# Designing a minibinder against a RelE/StbE-family toxin

## The target's surface

The most distinctive residue at this site is an arginine on a target helix, a long, positively charged side chain beside a greasy groove. The target is a RelE/StbE-family addiction module toxin from *Helicobacter pylori*, and such toxins are typically one half of a bacterial toxin-antitoxin pair. Everything said here about structure and affinity is a model's likely but unverified prediction, not a measurement.

Target sequence: MLLNGFDDSVLKEVILTLRKKEPLPPPFKDHALKGIWKPYRECHIKPDILLVYLVKDDELILVRLGSHSELF

Starting binder, a 75-residue minibinder: MLSEEEKRRRKAVEKIIEKYIRLYEEASGKKFSPRRLANFKRKFRVLFEVMLEEGKSPEEIEAVARQELEVFKAQ

Structure prediction before any mutation:
């Protein structure tokens, strides 16, 4: 249970999709990060909540989760 | 509906999460704020729930936790 009232079902769906190695649907705005953030990717769990992740050695690694200001 | 075996596996995973929170704090040299801690636990719990549903063992799940810690340390 998460204390901030955020529904985990969307995060779970994103994680399931990424673990199946399937593309995320367009509303998630999945894209590669650049510069010092290479090779990380980010997607939008909600408009104001981002997931930064990496696929390395065939494994999904969740790097950061939070608002844009909390992550960057 | 969770079997007793599945309940035991979930308890083992919760111990992994507690262990790795301490390791992250040690690596950063400070305690996480309540908000950062909540988000950190959230990503672990959801990921590891998915892995349990895939039939992964607690040992396989801890291997991923170790990889995530290594990525954190490299930042």
């Amino acid at each position: 249970m998460l204390l901030n009232g955020f529904d985990d079902s969307v995060l779970k769906e994103v994680i399931l999709t990424l673990r199946k190695k399937e593309p995320l649907p367009p509303p998630f705005k999945d894209h590669a990060l650049k510069g010092i953030w290479k090779p990380y990717r980010e997607c939008h769990i909600k408009p104001d909540i981002l997931l930064v992740y990496l696929v390395k050695d065939d494994e999904l690694i969740l790097v950061r989760l939070g608002s844009h200001s909390e992550l960057f | 509906m969770l079997s007793e075996e599945e309940k035991r596996r979930r308890k083992a995973v919760e111990k992994i999460i507690e262990k790795y929170i301490r390791l992250y704090e040690e690596a950063s040299g400070k305690k996480f704020s309540p908000r950062r801690l909540a988000n950190f636990k959230r990503k672990f719990r959801v990921l590891f729930e998915v892995m349990l549903e895939e039939g992964k063992s607690p040992e396989e799940i801890e291997a991923v936790a170790r990889q995530e810690l290594e990525v954190f340390k490299a930042q």

The arginine is Arg19. The same target helix carries Lys12, also positive, and the apolar Leu11, Ile15 and Leu16. Beside it run strands with Leu62, Val63, Arg64 and Leu65, while Asp8 and Glu70 supply negative charge. The binder's helix 2 lies across the helix and strands, and its helix 3 reaches the strands near Ile61. Each variant below was compared with the working design, the best found up to that point.

## Helix 2 against the central strands

The first variant was F40M/K43M, both on the binder's helix 2. Phe40 had no steady contact with the target. Lys43 rested against the target's Leu62 and Leu65 and hydrogen-bonded to the backbone of Leu62. The pair was expected to enhance affinity and became the working design. Met43 now lay against Leu62, Val63, Arg64 and Leu65, while Met40 still made no steady contact. Probably an uncharged, flexible side chain suits this largely apolar patch better than lysine, though the two mutations were not separated.

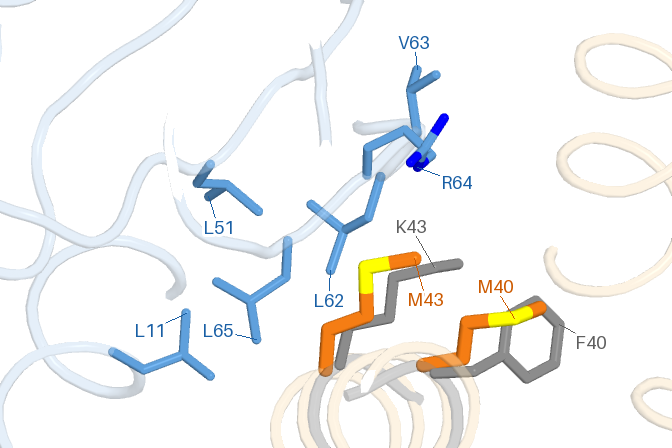
Close-up of F40M/K43M near target residues Leu62, Val63, Arg64 and Leu65, with the old side chains gray, the new ones orange and the target's residues blue. Here and below, any dashes link polar atoms that lie close in one sampled model; the text counts only contacts that most of the models share.

## Helix 3 at the strand edge

F48Y/Q67M came next. Phe48, on helix 2, had no steady contact, and Gln67, on helix 3, touched the target's Ile61. This variant too was expected to enhance affinity, and it was carried forward. Met67 reached both Ile61 and Glu59, whereas Tyr48 stayed clear of the target. The likely gain is broader apolar contact from methionine, but a contribution from F48Y cannot be excluded.

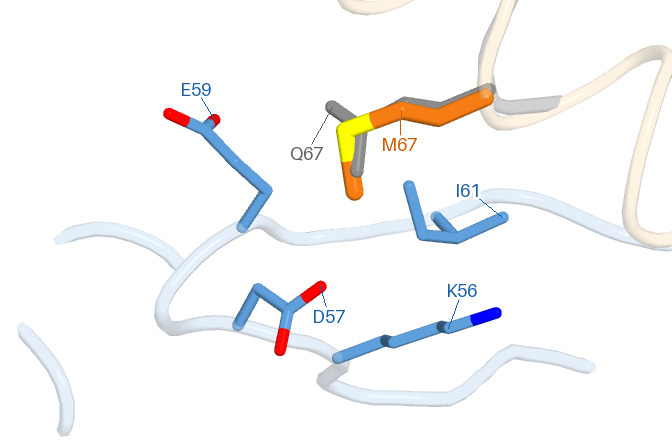
Close-up of Q67M near target residues Lys56, Asp57, Glu59 and Ile61.

## The Asp8 corner and the helix groove

R42L/L47G changed two more helix 2 positions. Arg42 formed a salt bridge with the target's Asp8 and lay against Leu11 and Leu65; Leu47 filled space beside Ile15, Arg19 and Leu62. Affinity was expected to stay about the same, so the working design was kept. Leu42 settled against Leu3 and Leu65, and Gly47 kept only slight contact with Ile15 and Leu62. New apolar contact at position 42 may have offset the lost salt bridge, but the contacts do not explain why losing the leucine at 47 cost so little.

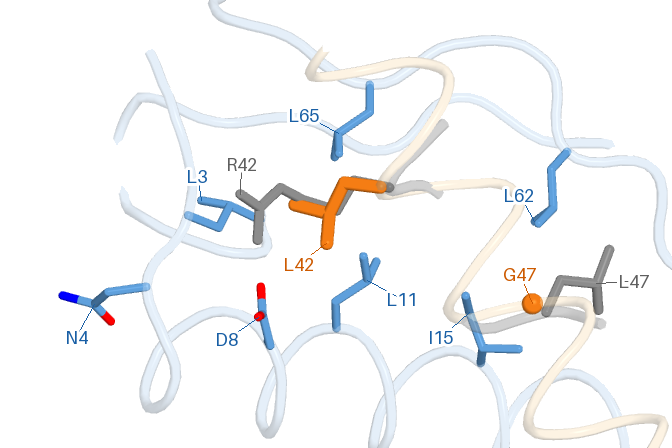
Close-up of R42L/L47G near target residues Leu3, Asp8, Leu11, Ile15, Leu62 and Leu65.

## The Lys12 and Arg19 charges

In E53V/E54F, two acids near the end of helix 2 were replaced. Glu53 formed a salt bridge with the target's Lys12, and Glu54 did the same with Arg19 while also lying against it. The variant was expected to reduce affinity greatly and was dropped. The binder shifted to a different pose, in which Phe54 touched Ile15, Leu16 and Arg19 but Val53 had no steady contact. Phenylalanine's added contact probably could not replace the negative charge lost opposite two basic residues.

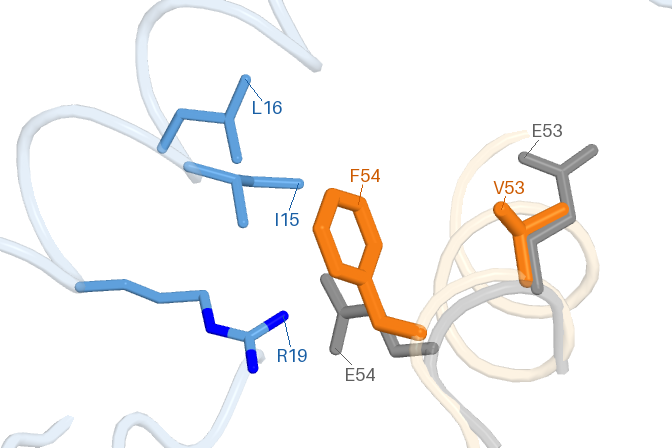
Close-up of E53V/E54F near target residues Ile15, Leu16 and Arg19, with the old binder laid onto the new pose.

E53D/S57T kept the acid at 53 but shortened it; Glu53 had its salt bridge to the target's Lys12, and Ser57, in the loop, touched nothing steadily. Little change in affinity was expected, and the working design stood. Asp53 had only marginal contact with Lys12, and Thr57 none that was steady. The salt bridge at 53 therefore seems to contribute little by itself.

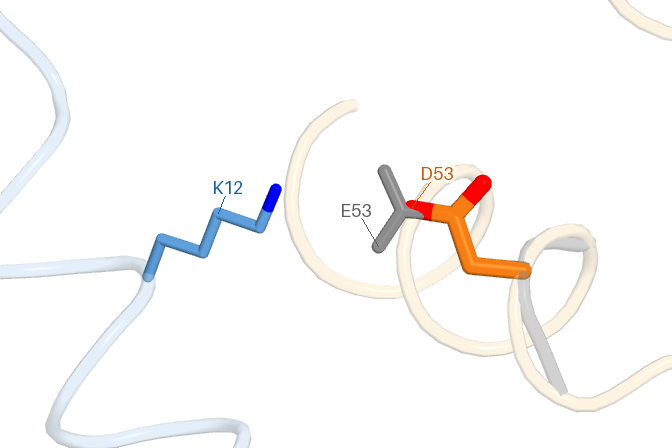
Close-up of E53D near target residue Lys12.

R22K/E53D paired the same shortening with a change on helix 1, where Arg22 had no steady contact with the target. Glu53 again began in its salt bridge with Lys12. Once more, affinity was expected to hold about level, and nothing was carried forward. Asp53 again had little contact with Lys12, and Lys22 had no steady contact, in keeping with the same inference.

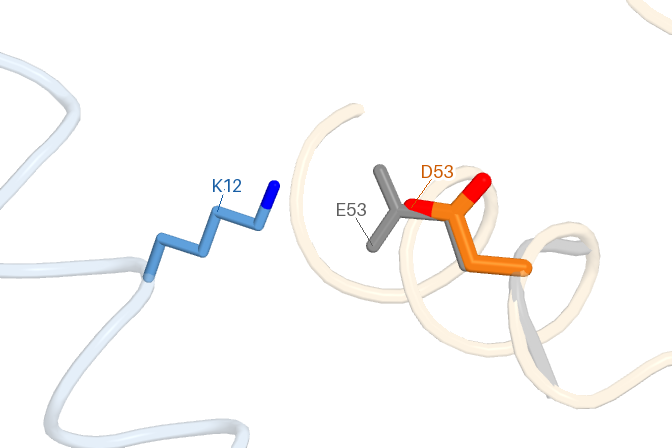
Close-up of E53D, from the variant R22K/E53D, near target residue Lys12.

## Return to the Asp8 corner

R42E/K56L reversed the charge at 42 and removed one at 56. Arg42 held its salt bridge with the target's Asp8 and its contacts with Leu11 and Leu65, while Lys56, in the loop, sat near the like-charged Arg19. The variant was expected to reduce affinity sharply, and the working design remained. In a different pose, Glu42 hydrogen-bonded to the backbone of the target's Phe6, and Leu56 had no steady contact. Placing a negative side chain near Asp8 is the likelier problem, though K56L was present too.

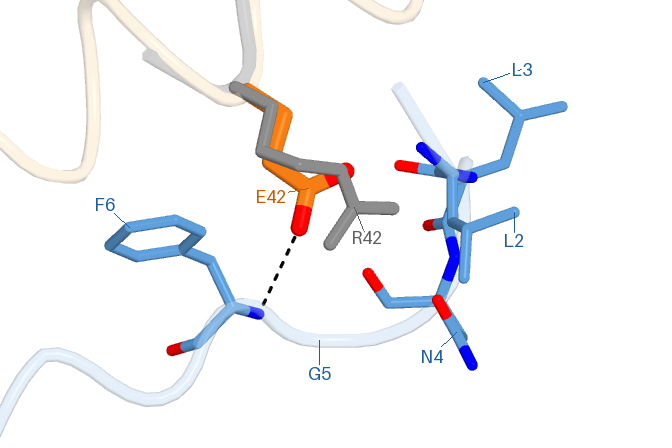
Close-up of R42E near target residues Leu2, Leu3, Asn4, Gly5 and Phe6, with the old binder laid onto the new pose.

R9K/R42L put leucine back at 42, again in place of the arginine bridged to Asp8. Arg9, on helix 1, had no steady contact. Affinity was expected to be roughly unchanged, and the variant was not adopted. Leu42 lay against the target's Leu3 and Leu11, and Lys9 touched nothing steadily. As before, apolar contact may have compensated for the lost charge pair.

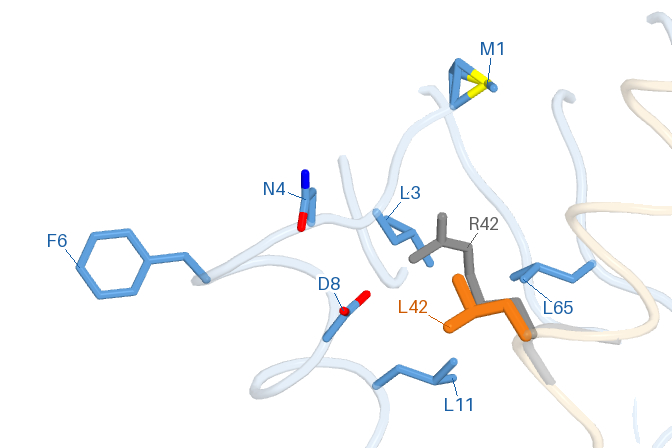
Close-up of R42L, from the variant R9K/R42L, near target residues Leu3, Asp8, Leu11 and Leu65.

R42L/E54R combined that leucine with a reversed charge at 54, where Glu54 had bridged to the target's Arg19; Arg42 began with its usual Asp8 contacts. This was expected to reduce affinity by a large margin, so it was set aside. Leu42 again met Leu3 and Leu11, but Arg54 had scant contact with Arg19, and the binder's Met51 lost its own contact there. Since R42L had been tolerated in other company, repulsion between two arginines is the likelier cause.

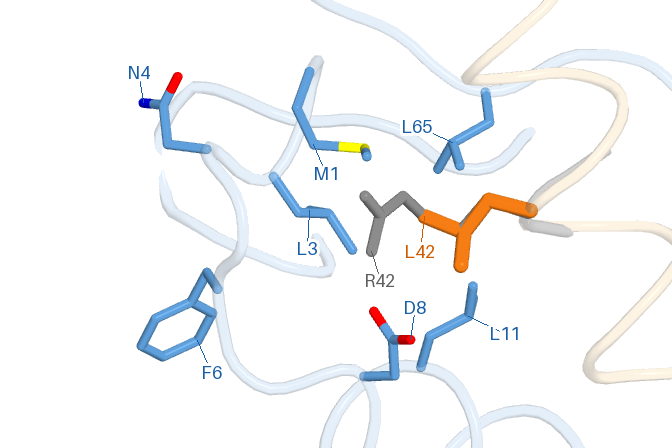
Close-up of R42L, from the variant R42L/E54R, near target residues Leu3, Asp8, Leu11 and Leu65.

## Across helix 2, from strands to groove

N39W/M43L altered neighbouring turns of helix 2. Asn39 touched the target's Leu65, and Met43 spanned Leu62, Val63, Arg64 and Leu65. A large drop in affinity was expected, and the working design was retained. Trp39 gained many contacts, including Leu3, Leu11, Ile49 and Leu65, and Leu43 reached Leu11, Ile15, Leu51, Leu62 and Leu65. However, the binder's Arg35 lost its salt bridge with Glu70, and Arg36 moved off Arg64. The bulk of tryptophan may have displaced these neighbours, though M43L may share the blame.

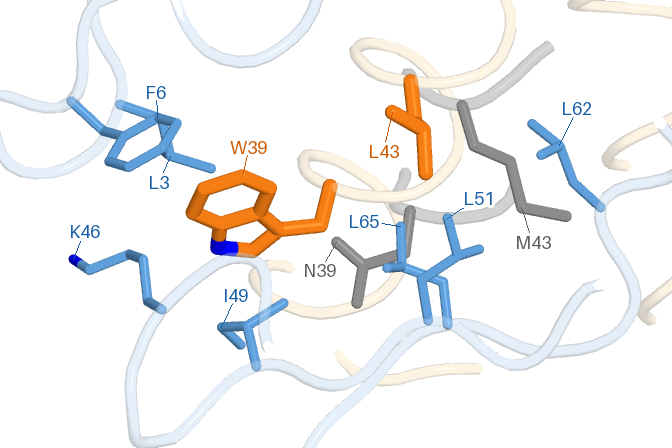
Close-up of N39W/M43L near target residues Leu3, Ile49, Leu51, Leu62 and Leu65.

R36G/M67Y changed one residue on each of helices 2 and 3. Arg36 lay against the target's Arg64 despite their like charges, and Met67 touched Glu59 and Ile61. The variant was expected to reduce affinity, and neither mutation was kept. Tyr67 hydrogen-bonded to Asp57 and lay against Lys56 and Ile61, while Gly36 had no steady contact. One new hydrogen bond probably did not repay the contact lost at both positions.

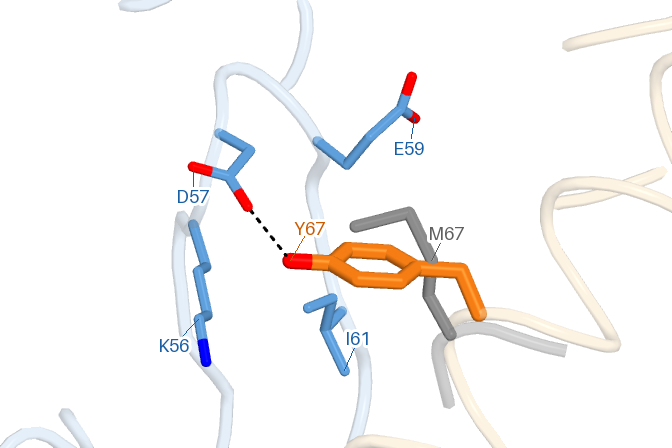
Close-up of M67Y near target residues Lys56, Asp57, Glu59 and Ile61.

E53Y/E54G removed both acids at once, Glu53 from the target's Lys12 and Glu54 from Arg19. Affinity was expected to fall greatly, and the working design stayed in place. The model could not settle on a reliable placement for this binder, so its new contacts cannot be read. Loss of negative charge facing two basic residues is a plausible reason.

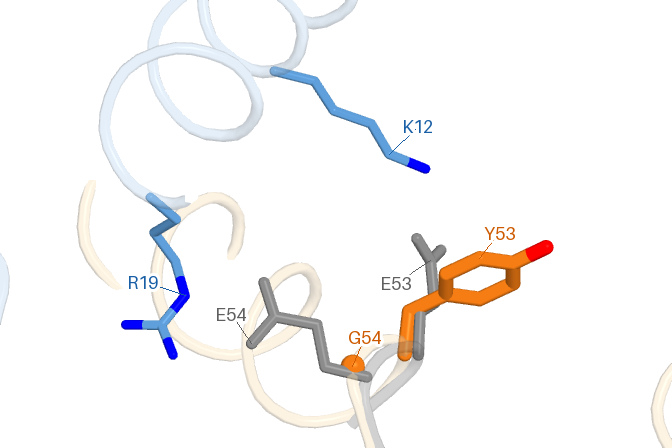
Close-up of E53Y/E54G near target residues Lys12 and Arg19, with the variant laid onto the earlier design's pose.

In R36E/M51Y, Arg36 began against the target's Arg64 and Met51 against Arg19. The variant was expected to reduce affinity severely and was discarded. Tyr51 kept Arg19 and added hydrogen bonds to Glu59 and the backbone of Leu60, but Glu36 made only faint contact with Glu70, and the binder's Glu54 no longer lay against Arg19. The new acid near Glu70 may have been unfavorable; the gains at 51 do not explain the result.

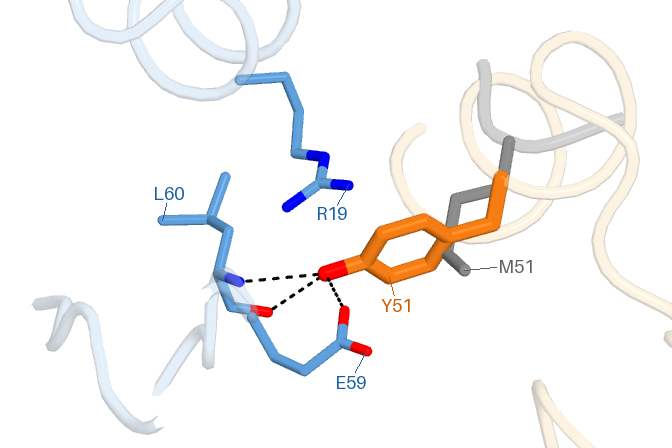
Close-up of M51Y near target residues Arg19, Glu59 and Leu60.

R36Q/V46Y replaced Arg36, still beside Arg64, and Val46, which sat among the target's Asp8, Leu11, Lys12 and Ile15. A steep loss of affinity was expected, leaving the working design unchanged. No dependable pose emerged, so contacts offer no direct explanation. Tyrosine may simply be too large for the space that valine occupied.

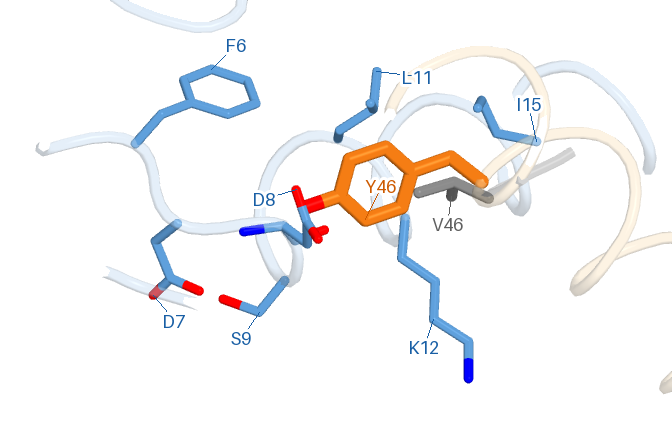
Close-up of V46Y near target residues Asp8, Leu11, Lys12 and Ile15, with the variant laid onto the earlier design's pose.

M43I/V50E affected two apolar positions. Met43 covered Leu62, Val63, Arg64 and Leu65, and Val50 nestled against the target's Lys12, Ile15 and Leu16. The outcome was again an expected large reduction in affinity, and the variant went no further. Ile43 touched Leu11, Leu62 and Leu65, but Glu50 kept only Leu16, and the binder's Glu53 lost its bridge to Lys12. Putting a charge against the apolar groove is a likely cause, with M43I a possible contributor.

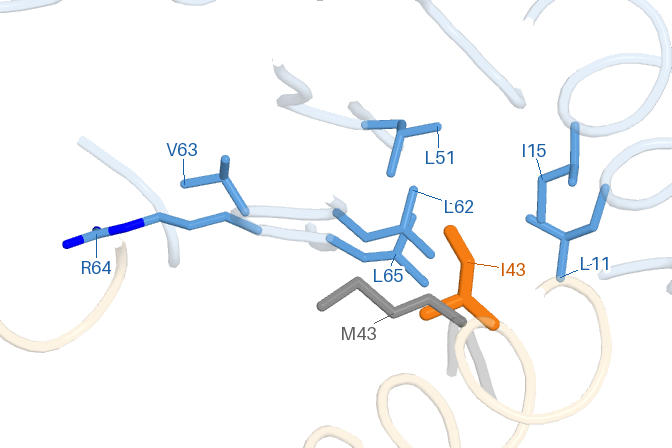
Close-up of M43I near target residues Leu11, Leu62, Val63, Arg64 and Leu65.

## The outer contacts

N39M/Q75M worked at two edges of the interface. Asn39 touched the target's Leu65, and Gln75, at the binder's C-terminal end, hydrogen-bonded to Tyr40. Affinity was expected to remain about equal, so the working design was not replaced. Met39 added contact with Ile49, and Met75 lay against Trp37, Tyr40 and Val63. The added apolar contact may have balanced the lost hydrogen bond.

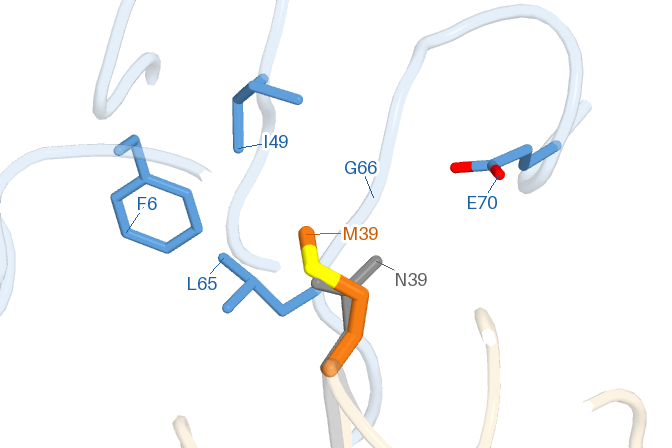
Close-up of N39M near target residues Ile49, Leu65, Gly66 and Glu70.

R36T/E68K replaced Arg36, beside the target's Arg64, and helix 3's Glu68, which touched Ile61 and hydrogen-bonded to the backbone of Leu62. The variant was expected to reduce affinity, and it was not carried forward. Thr36 made no steady contact; Lys68 lay against Ile61, Leu62 and Val63 but lost the hydrogen bond. That loss, together with the missing contact at 36, may account for the decline.

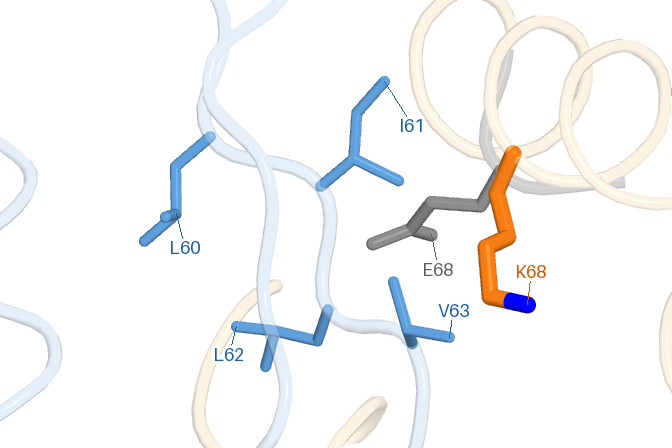
Close-up of E68K near target residues Leu60, Ile61, Leu62 and Val63.

The best design overall was therefore the working design carrying F40M, K43M, F48Y and Q67M. It was expected to enhance affinity greatly relative to the starting binder, with a confidently modelled interface.

Final binder sequence: MLSEEEKRRRKAVEKIIEKYIRLYEEASGKKFSPRRLANMKRMFRVLYEVMLEEGKSPEEIEAVARMELEVFKAQ

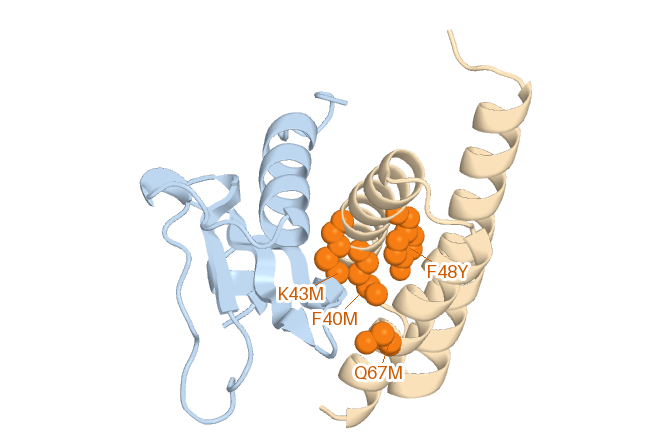
The whole final complex, with the target pale blue, the binder pale orange and the side chains that differ from the start shown as orange spheres.

## What this target wants from a binder

The predictions favor a helix 2 that is apolar where it crosses the target's groove and strands, and acidic where it meets Arg19. Position 43 does well with methionine against Leu62 to Leu65; leucine and isoleucine appeared only in variants with another disruptive candidate, so their own cost is unknown. Positions 46 and 50 seem to want compact apolar side chains such as valine, and the predictions advise against tyrosine at 46 and glutamate at 50, though neither was tested alone.

The clearest charge lesson is at 54. Phenylalanine, arginine and glycine there all accompanied large predicted losses, so glutamate facing Arg19 is worth keeping. Position 53 is more forgiving, accepting aspartate twice. At 42, near Asp8, arginine and leucine both appear workable, while glutamate looks risky.

Arginine at 36 is best retained: glycine, glutamate, glutamine and threonine all came with predicted losses, though always alongside a second mutation. On helix 3, methionine at 67 and glutamate at 68 are the favored choices, again with partners unseparated. Positions 39 and 75 tolerated methionine together, but tryptophan at 39 is best avoided. The general caution is that a new contact or hydrogen bond is no guarantee of a better design if it costs established contacts or well-placed charge.